Redesigning a nanobody against a RelE/ParE family toxin, one variant at a time

The target is a type II toxin-antitoxin system toxin of the RelE/ParE family, from the Parcubacteria group; the chain shown may be one domain of it. Such toxins are held in check in the cell by a partner antitoxin. The binder is a nanobody of 120 residues. Every structure and every binding effect described here is computed, and none has been measured.

Target sequence: MYTIKIHQAVKKTLLKYPIQVRRDFEKVVEAFRQNPFTPYIKIKKLEKPLIGYRYKMHPYRIAYTVNTETKTVYIYDFFHRGRGYR
Starting nanobody sequence: QVQLVETGGGLVQAGGSLRLSCAASGNIEYINVMGWFRQAPGKQRELVAAINIINGTDYADSVKGRFTISRDNTKGSVYLQMNSLKPEDTAVYYCAAYRGFLSSGGKTYWGRGTQVTVSS

Backbone model:
């Protein structure tokens, strides 16, 4: 079972979204505790130089990295897939 | 803004060692990955090594076992220990930092590079 760490910026971002988005995010966190690499269809490996993965929680994305030796998942970004990015 | 300054390059004989350092300054709080790329004349810039904030690492196959990336948890600094150097390691080595988030169009910052020359 993996320990989940979440960047404070992600926590702050989630407070700005409707409660259902936070609930959906929490379901993904719970799934990551068991296995952060499934389901494969929702996950893409990030391109170099990045180390990590992007999970599709449509219309949102979750960026995270995994250390399998320490059994740690670090979620460092949460965003809408489309627009509004500066 | 993030500024990256590389040090530690130079001329070394094959089999020797060098230690590259990269100091990051500016708005470094959200640097999620730092690493080293290199570019030899006539070749594309290639990843050498990268490290993230939970010490996950990635290495090019050609340097595994010879190069070690590390970072200073209390500073925005990253280091590349290069052992058993070969002439094919000759290149300009660039420090790179990925700051921010994919959400904000996260940005890669590059240093100016430091020359590493390995003579046979």
């Amino acid at each position: 079972m993996y320990t989940i760490k979440i960047h404070q910026a992600v926590k702050k971002t989630l407070l700005k979204y409707p409660i259902q988005v936070r609930r959906d995010f929490e379901k993904v966190v719970e799934a990551f505790r068991q296995n952060p690499f499934t389901p494969y269809i929702k996950i893409k490996k990030l391109e170099k130089p990045l180390i990590g993965y992007r999970y599709k929680m449509h219309p949102y994305r979750i960026a995270y990295t995994v250390n399998t030796e320490t059994k740690t998942v670090y979620i460092y970004d949460f965003f809408h897939r489309g627009r509004g990015y500066r | 803004q993030v500024q990256l300054v590389e040090t530690g390059g130079g001329l070394v004989q094959a089999g020797g060692s060098l230690r590259l350092s990269c100091a990051a300054s500016g708005n470094i709080e959200y640097i999620n990955v730092m690493g080293w790329f290199r570019q030899a004349p006539g070749k594309q810039r290639e990843l050498v090594a990268a490290i993230n904030i939970i010490n996950g690492t990635d290495y090019a196959d050609s340097v595994k076992g010879r190069f070690t990336i590390s970072r200073d948890n209390t500073k925005g600094s990253v280091y590349l220990q290069m052992n058993s150097l070969k002439p094919e390691d000759t290149a300009v080595y660039y420090c790179a930092a990925y700051r921010g988030f994919l959400s904000s169009g996260g940005k890669t910052y590059w240093g100016r590079g430091t020359q590493v020359t390995v003579s046979s």

Residues are numbered sequentially along each chain, so the nanobody numbers do not follow an antibody numbering scheme. All changes are made in the nanobody.

In the starting model, the nanobody covers a mixed surface. One part is a target loop, K48 to I51, with a positive charge at K48 and greasy side chains at P49, L50 and I51. Next to it lie target strand residues T65, V66, N67 and Y74, facing the nanobody's CDR2. Further along are the target's H7, A9, Y76, D77 and F79, met mainly by CDR3, with CDR1 reaching H7, Y76 and L50. The nanobody's D58 forms a salt bridge with the target's K48, and its I54 lies against the T65 to N67 strand.

Q: The starting design is the best design so far. In CDR1, Y30T swaps a large aromatic side chain for a small polar one. What happens to binding?

A: Y30T is predicted to leave binding about the same, so the starting design stays the best so far. Y30 rests against the target's H7, and T30 has no lasting contact with the target. The nanobody's V33 gains a contact with the target's I51, which may offset the loss. Threonine is probably just too small to reach H7.

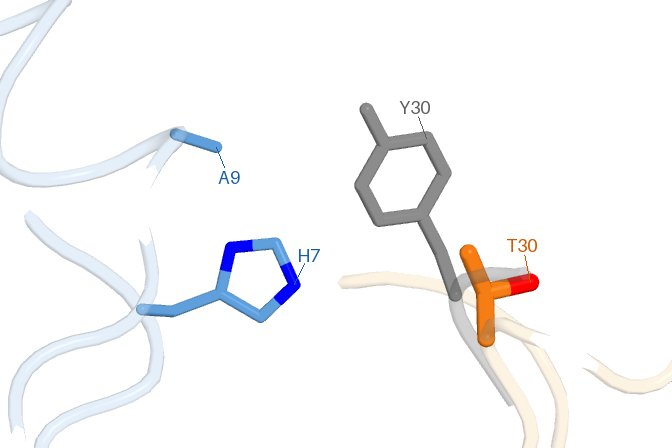
Close-up of Y30T, with the old side chain in gray, the new one in orange and the target's H7 and A9 in blue. Dashes in these pictures mark polar contacts in a single prediction; the discussion ignores those that don't recur across predictions.

Q: G56 is in CDR2, where glycine offers no side chain. What does G56F do?

A: It is predicted to weaken binding, and the change is dropped. G56 only grazes the target's I51. With F56 the model settles on no reliable placement, so its new contacts cannot be read. A likely reason is size: a bulky ring may not fit where there was no side chain at all.

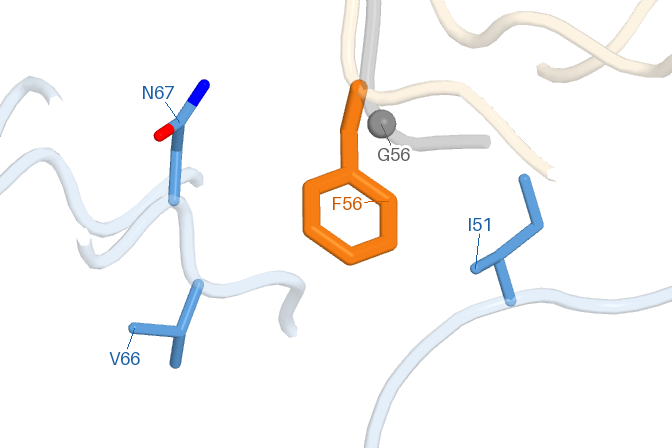
Close-up of G56F, with the target's I51, V66 and N67.

Q: Two changes in CDR3 come together: F101L + S104R. Does the pair help?

A: Binding is predicted to be about the same, and neither change is kept. F101 sits against the target's H7, A9, Y76 and D77, whereas L101 touches them, and Y85, only lightly. R104 makes a faint contact with the target's R83, where S104 had none; two positive charges are unlikely to attract. Elsewhere, the nanobody's Y98 gains the target's Y85 while its S103 loses F79, so gains and losses seem to balance.

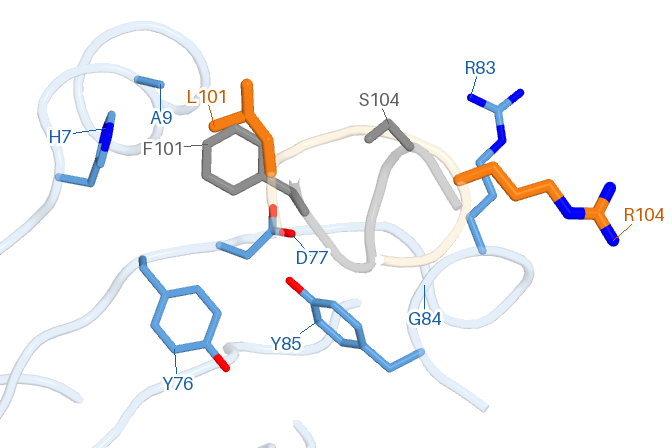
Close-up of F101L + S104R, with the target's H7, A9, Y76, D77, R83, G84 and Y85.

Q: Three changes are combined on the starting design: N32I in CDR1, with N52D + G56N in CDR2. What is the result?

A: This variant is predicted to strengthen binding by a large margin, and it becomes the best design so far. I32 keeps the contact that N32 had with the target's Y76. D52 keeps the hydrogen bond to the target's T65 and also lies against it. N56 adds the most contacts: it meets the target's I51 and N67, and hydrogen-bonds to T65 and to the backbone of V66. Asparagine's small polar side chain plausibly suits this strand, but the three changes are not separated, so none can claim the gain. It comes despite lost contacts from the nanobody's F101 to the target's H7 and D77, and a lost backbone hydrogen bond from S103 to D77.

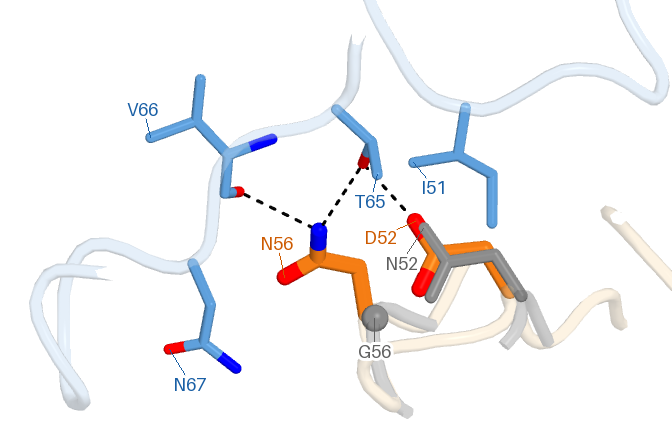
Close-up of G56N and N52D, with the target's I51, T65, V66 and N67.

Q: Next come I51W + I54T in CDR2 and G106F in CDR3. How does this trio fare?

A: Far worse: it is predicted to weaken binding greatly, and the best design so far is unchanged. The nanobody's I54 lies against the target's T65, V66, N67 and Y74, and its backbone hydrogen-bonds to N67. The nanobody's I51 only brushes the target's own I51, and G106 touches nothing. None of the three new side chains is placed reliably. T54 is smaller and more polar than isoleucine, which may cost greasy contact, but the blame cannot be divided.

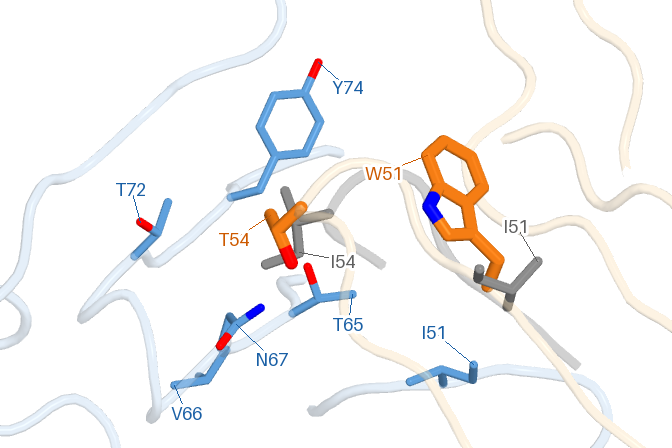
Close-up of I54T and I51W, with the target's I51, T65, V66, N67, T72 and Y74.

Q: Still in CDR2, what follows from I53L + N56Y?

A: Binding is predicted to weaken greatly, and the variant is set aside. I53 rests on the target's Y74, while N56 holds the hydrogen bonds to T65 and to the V66 backbone. The model gives no dependable position for L53 or Y56. Tyrosine is much larger than asparagine and may not fit there, though the change at 53 could also contribute.

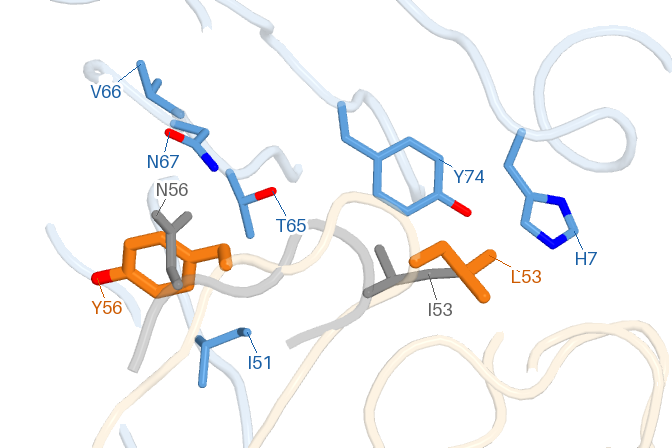
Close-up of N56Y and I53L, with the target's H7, I51, T65, V66, N67 and Y74.

Q: Would more aromatic surface help? The variant is I53F in CDR2 + F101Y in CDR3.

A: This pair, too, is predicted to weaken binding by a large margin, and it is not carried forward. Locally it gains: F53 reaches the target's Y76 as well as Y74, and Y101 trades A9 for F79, R83, G84 and a backbone hydrogen bond to D77. But the whole nanobody shifts, and CDR2 loses D52's contact with T65, I54's contact with V66 and I54's backbone hydrogen bond to N67. The larger ring at 53 may push CDR2 away, though F101Y could share the cause.

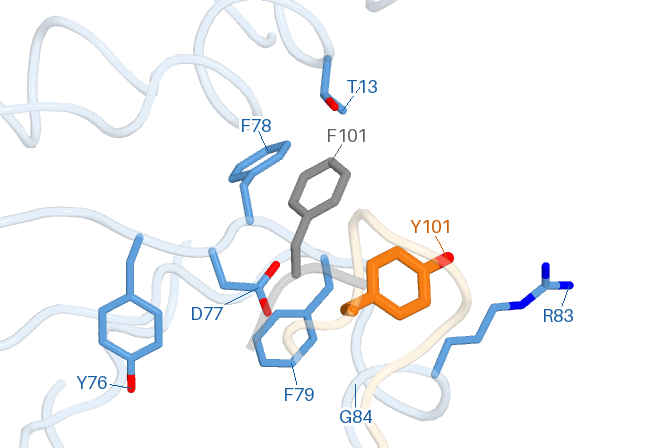
Close-up of F101Y, with the target's T13, Y76, D77, F78, F79, R83 and G84.

Q: N56L + D58Y replaces two polar CDR2 side chains, one of them charged. What does that do?

A: The variant is predicted to bind far more weakly, so the best design so far stands. L56 touches the target's I51, T65 and V66 but loses both of N56's hydrogen bonds. Y58 only skims I51, and D58's salt bridge with the target's K48 is gone. Neither new side chain can replace what was lost: leucine has no polar group and tyrosine no negative charge. Which loss matters more is not resolved.

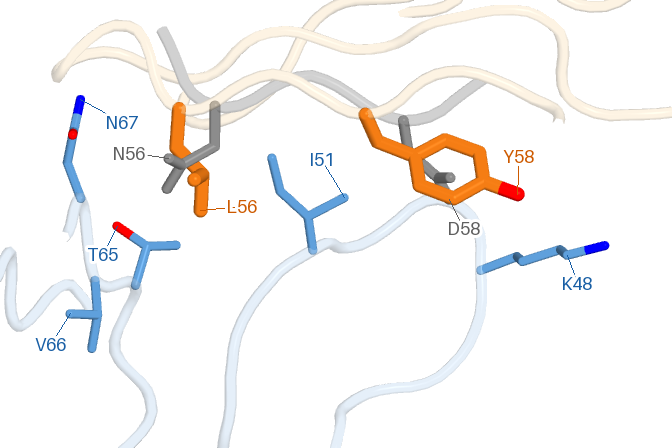
Close-up of N56L and D58Y, with the target's K48, I51, T65, V66 and N67.

Q: What if N56F in CDR2 is joined by G100R + L102F in CDR3?

A: The prediction is a large weakening of binding, and all three changes are dropped. Here N56 makes its two hydrogen bonds, L102 touches the target's D77 and hydrogen-bonds to it through its backbone, and G100 is idle. No new side chain is placed with confidence. All three are bulkier than what they replace, so crowding is a fair guess, but not one that singles out a position.

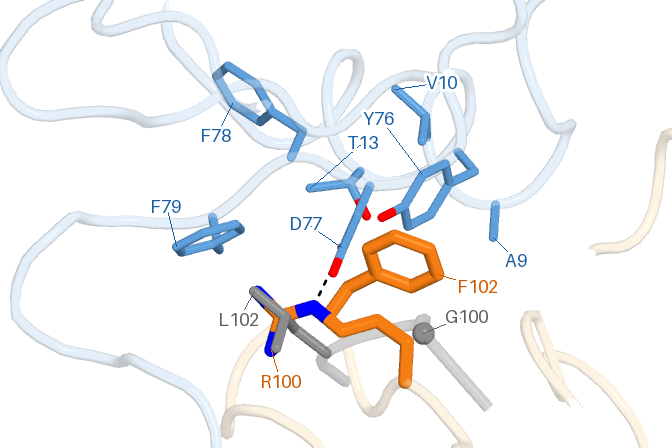
Close-up of L102F and G100R, with the target's A9, V10, T13, Y76, D77, F78 and F79.

Q: D52N + N56D in CDR2 exchanges acid and amide, and Y98K adds a positive charge in CDR3. Is this an improvement?

A: No; it is predicted to weaken binding greatly, and the best design so far remains. N52 loses the hydrogen bond to the target's T65 and touches I51 instead. D56 keeps a bond to T65 but loses the V66 backbone, I51 and N67. K98 still meets L50 and adds Y85. The nanobody shifts, and I54 loses V66, N67 and its backbone hydrogen bond, while I32 and F101 gain contacts elsewhere. The polar pattern at 52 and 56 may matter, but Y98K clouds the reading.

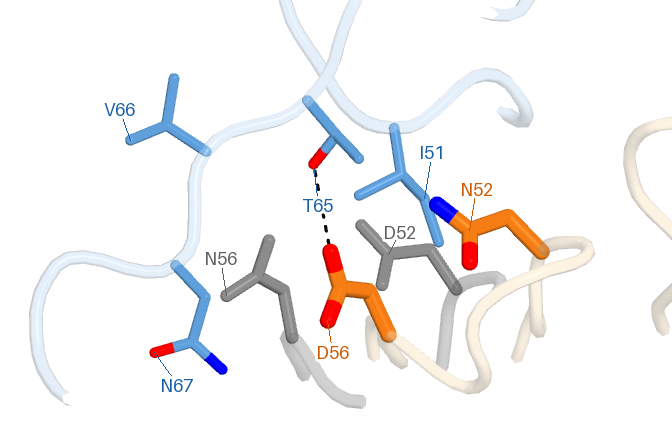
Close-up of N56D and D52N, with the target's I51, T65, V66 and N67.

Q: Now a single change in CDR3, Y98R. What does arginine do there?

A: Y98R is predicted to strengthen binding, and it becomes the best design so far. Y98 touches the target's L50; R98 touches both P49 and L50. The nanobody's F101 also gains D77, F79 and Y85. Arginine's positive charge may be welcome near the target's acidic E47, but no salt bridge is seen, so the contacts explain the gain only in part.

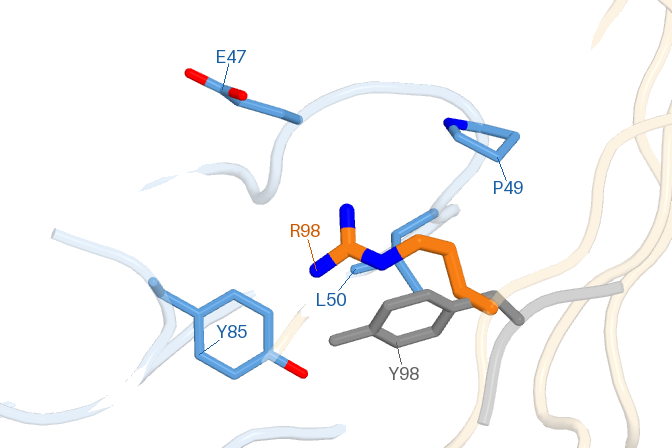
Close-up of Y98R, with the target's E47, P49, L50 and Y85.

Q: With R98 in place, L102N puts a polar side chain in CDR3. Does it matter?

A: Binding is predicted to stay about the same, and L102 is retained. L102 lies against the target's A9, V10 and D77; N102 loses those contacts but keeps the backbone hydrogen bond to D77. That bond does not use the side chain, which may be why the change is tolerated. The nanobody's F101 also loses D77, F79 and Y85, at no clear predicted cost.

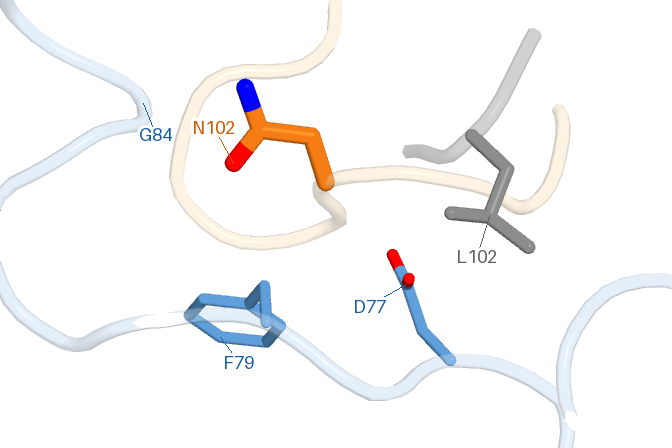
Close-up of L102N, with the old binder laid onto the new pose and the target's D77, F79 and G84.

Q: I32L in CDR1, I54K in CDR2 and F101Q in CDR3 are tried together. What is the outcome?

A: Binding is predicted to weaken by a large margin, and none of the three is kept. I32 meets the target's L50 and Y76; I54 meets T65, V66, N67 and Y74; F101 meets D77, F79, G84 and Y85. The replacements have no reliable positions. Lysine at 54 would bring a charge to a largely greasy contact, a plausible fault, but the other two changes are not cleared.

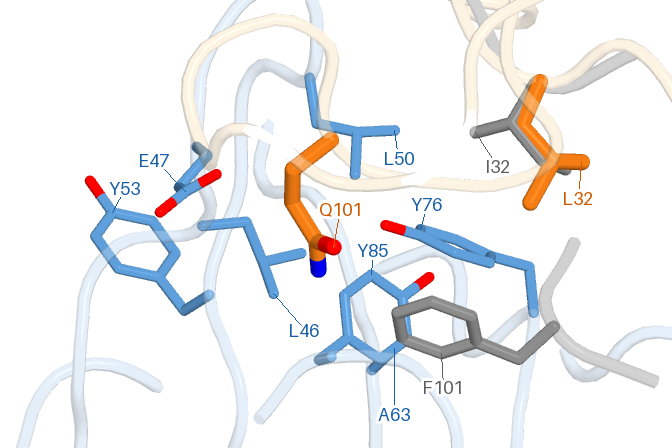
Close-up of F101Q and I32L, with the variant laid onto the earlier design's pose and the target's L46, E47, L50, Y53, A63, Y76 and Y85.

Q: F101H + S103Q makes two changes near the tip of CDR3. Do they help?

A: Yes, the pair is predicted to strengthen binding, and it becomes the best design so far. H101 keeps only a light touch on the target's D77, giving up most of F101's contacts. Q103 reaches F79, where S103 touched nothing, probably because glutamine is longer. Elsewhere, the nanobody's Y30 now contacts the target's Y76 and hydrogen-bonds to its backbone, and L102 trades A9 for L46. The two changes are not tested apart.

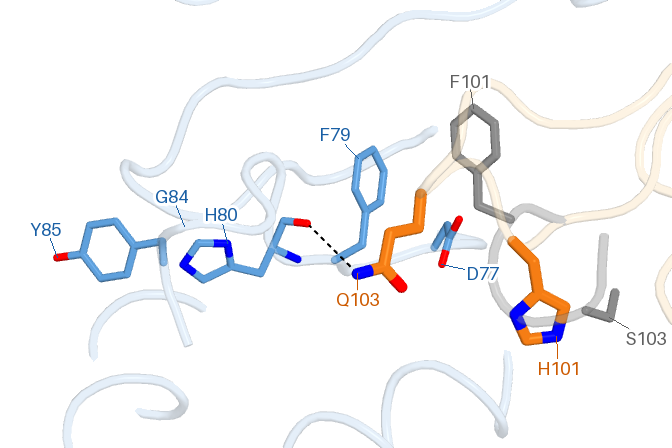
Close-up of F101H + S103Q, with the target's D77, F79, H80, G84 and Y85.

Q: In CDR2, N55S + N56L alters two neighbouring asparagines. What changes?

A: This variant is predicted to weaken binding, and it is not adopted. L56 still touches the target's I51 and N67, but both hydrogen bonds, to T65 and to the V66 backbone, disappear, as expected for a side chain with no polar group. S55 loses N55's slight contact with N67. The nanobody's I54 also loses its backbone hydrogen bond to N67, so position 56 may not be the whole story.

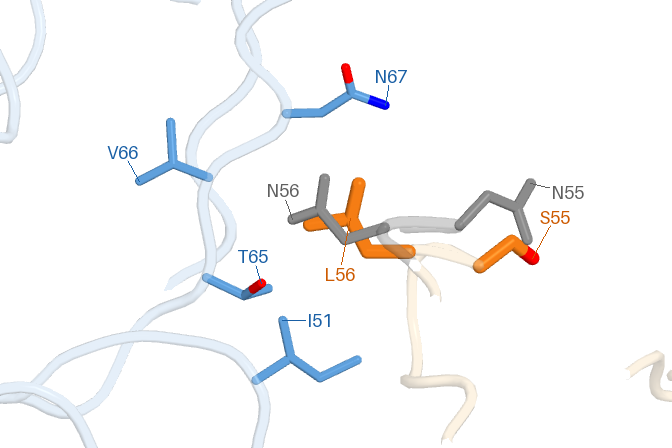
Close-up of N56L + N55S, with the target's I51, T65, V66 and N67.

Q: The next variant is Y30E in CDR1, N56Q in CDR2 and S104D in CDR3. Can it compete?

A: It is predicted to weaken binding, and the best design so far holds. Y30 touches the target's H7, A9 and Y76 and hydrogen-bonds to the Y76 backbone; E30 only grazes H7. Q56 keeps the bond to the V66 backbone but loses the one to T65, perhaps because its side chain is longer. Position 104 has no contact before or after. The shares of Y30E and N56Q cannot be told apart.

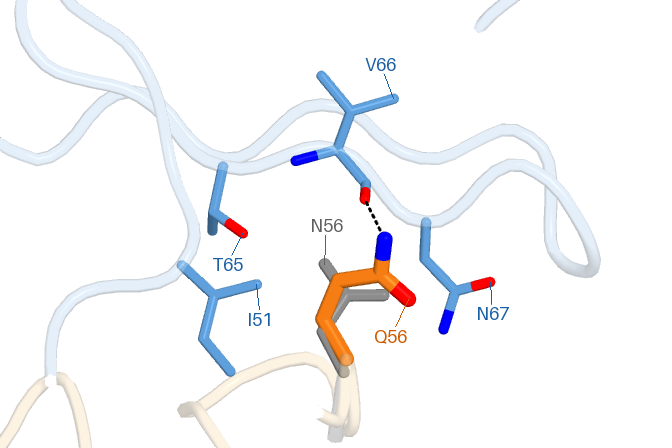
Close-up of N56Q, with the target's I51, T65, V66 and N67.

Q: Finally, what do three aromatic side chains do together: Y30W in CDR1 with R98Y + G100Y in CDR3?

A: They are predicted to weaken binding greatly, and the variant is rejected. W30 keeps the target's H7 and A9 but loses Y76 and the hydrogen bond to its backbone. Y98 touches the same P49 and L50 as R98 does, and Y100 gains firm contact with Y76, D77 and Y85. The nanobody's L102 loses L46 and Y76. Losing arginine's charge at 98 may hurt, in line with Y98R, but contacts alone do not account for so large a drop.

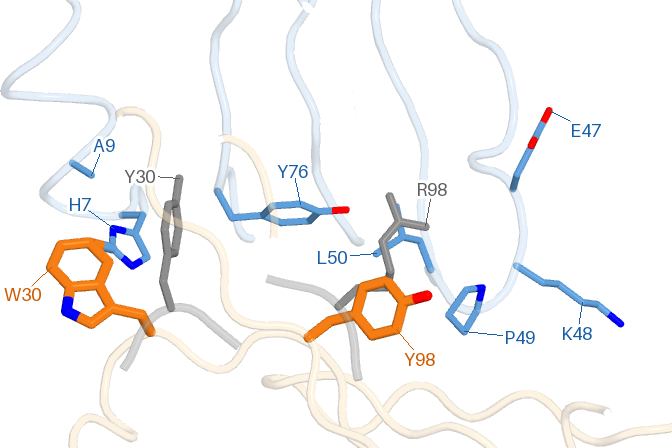
Close-up of Y30W and R98Y, with the target's H7, A9, E47, K48, P49, L50 and Y76.

The best design overall is therefore the one carrying N32I + N52D + G56N + Y98R + F101H + S103Q. It is predicted to bind far more strongly than the starting design, with a confidently modelled interface.

Final nanobody sequence: QVQLVETGGGLVQAGGSLRLSCAASGNIEYIIVMGWFRQAPGKQRELVAAIDIINNTDYADSVKGRFTISRDNTKGSVYLQMNSLKPEDTAVYYCAARRGHLQSGGKTYWGRGTQVTVSS

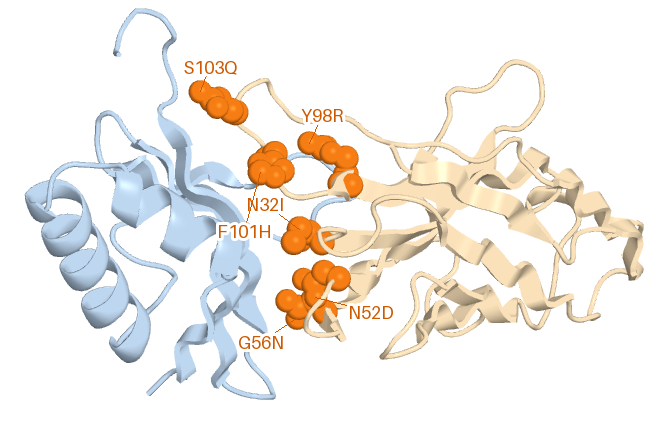
The whole final complex, with the target in pale blue, the binder in pale orange and the side chains that differ from the start as orange spheres.

What does this target want from a binder? The predictions favor a CDR2 that matches the target's T65 to N67 strand. At position 56 they favor asparagine, which bonds to T65 and the V66 backbone; every variant that replaces it is predicted to be weaker, though always alongside other changes, and phenylalanine in place of the original glycine is weaker on its own. At 52, aspartate serves T65. At 53 and 54, isoleucine suits Y74 and the strand, and no variant that replaces either one holds up, though none tests them alone. At 58, a negative charge pairs with the target's K48.

Around the target's P49 and L50, the predictions favor greasy side chains at V33 and F37, with arginine at 98, the one gain that comes from a single change. Lysine at 98 was seen only in a poor combination, so it remains unjudged. In CDR1, isoleucine at 32 suits Y76. Tyrosine at 30 is dispensable at the start but makes more contacts in the final design.

In CDR3, the backbone bond from 102 to the target's D77 recurs, and the side chain there tolerates asparagine. Position 101 need not be a large aromatic, and glutamine at 103 can reach F79, although its benefit is not separated from that of histidine at 101. The main things to avoid are bulky or purely greasy side chains at 56, loss of the charge at 58, and added aromatic surface that gains contacts at one end while disturbing them at another.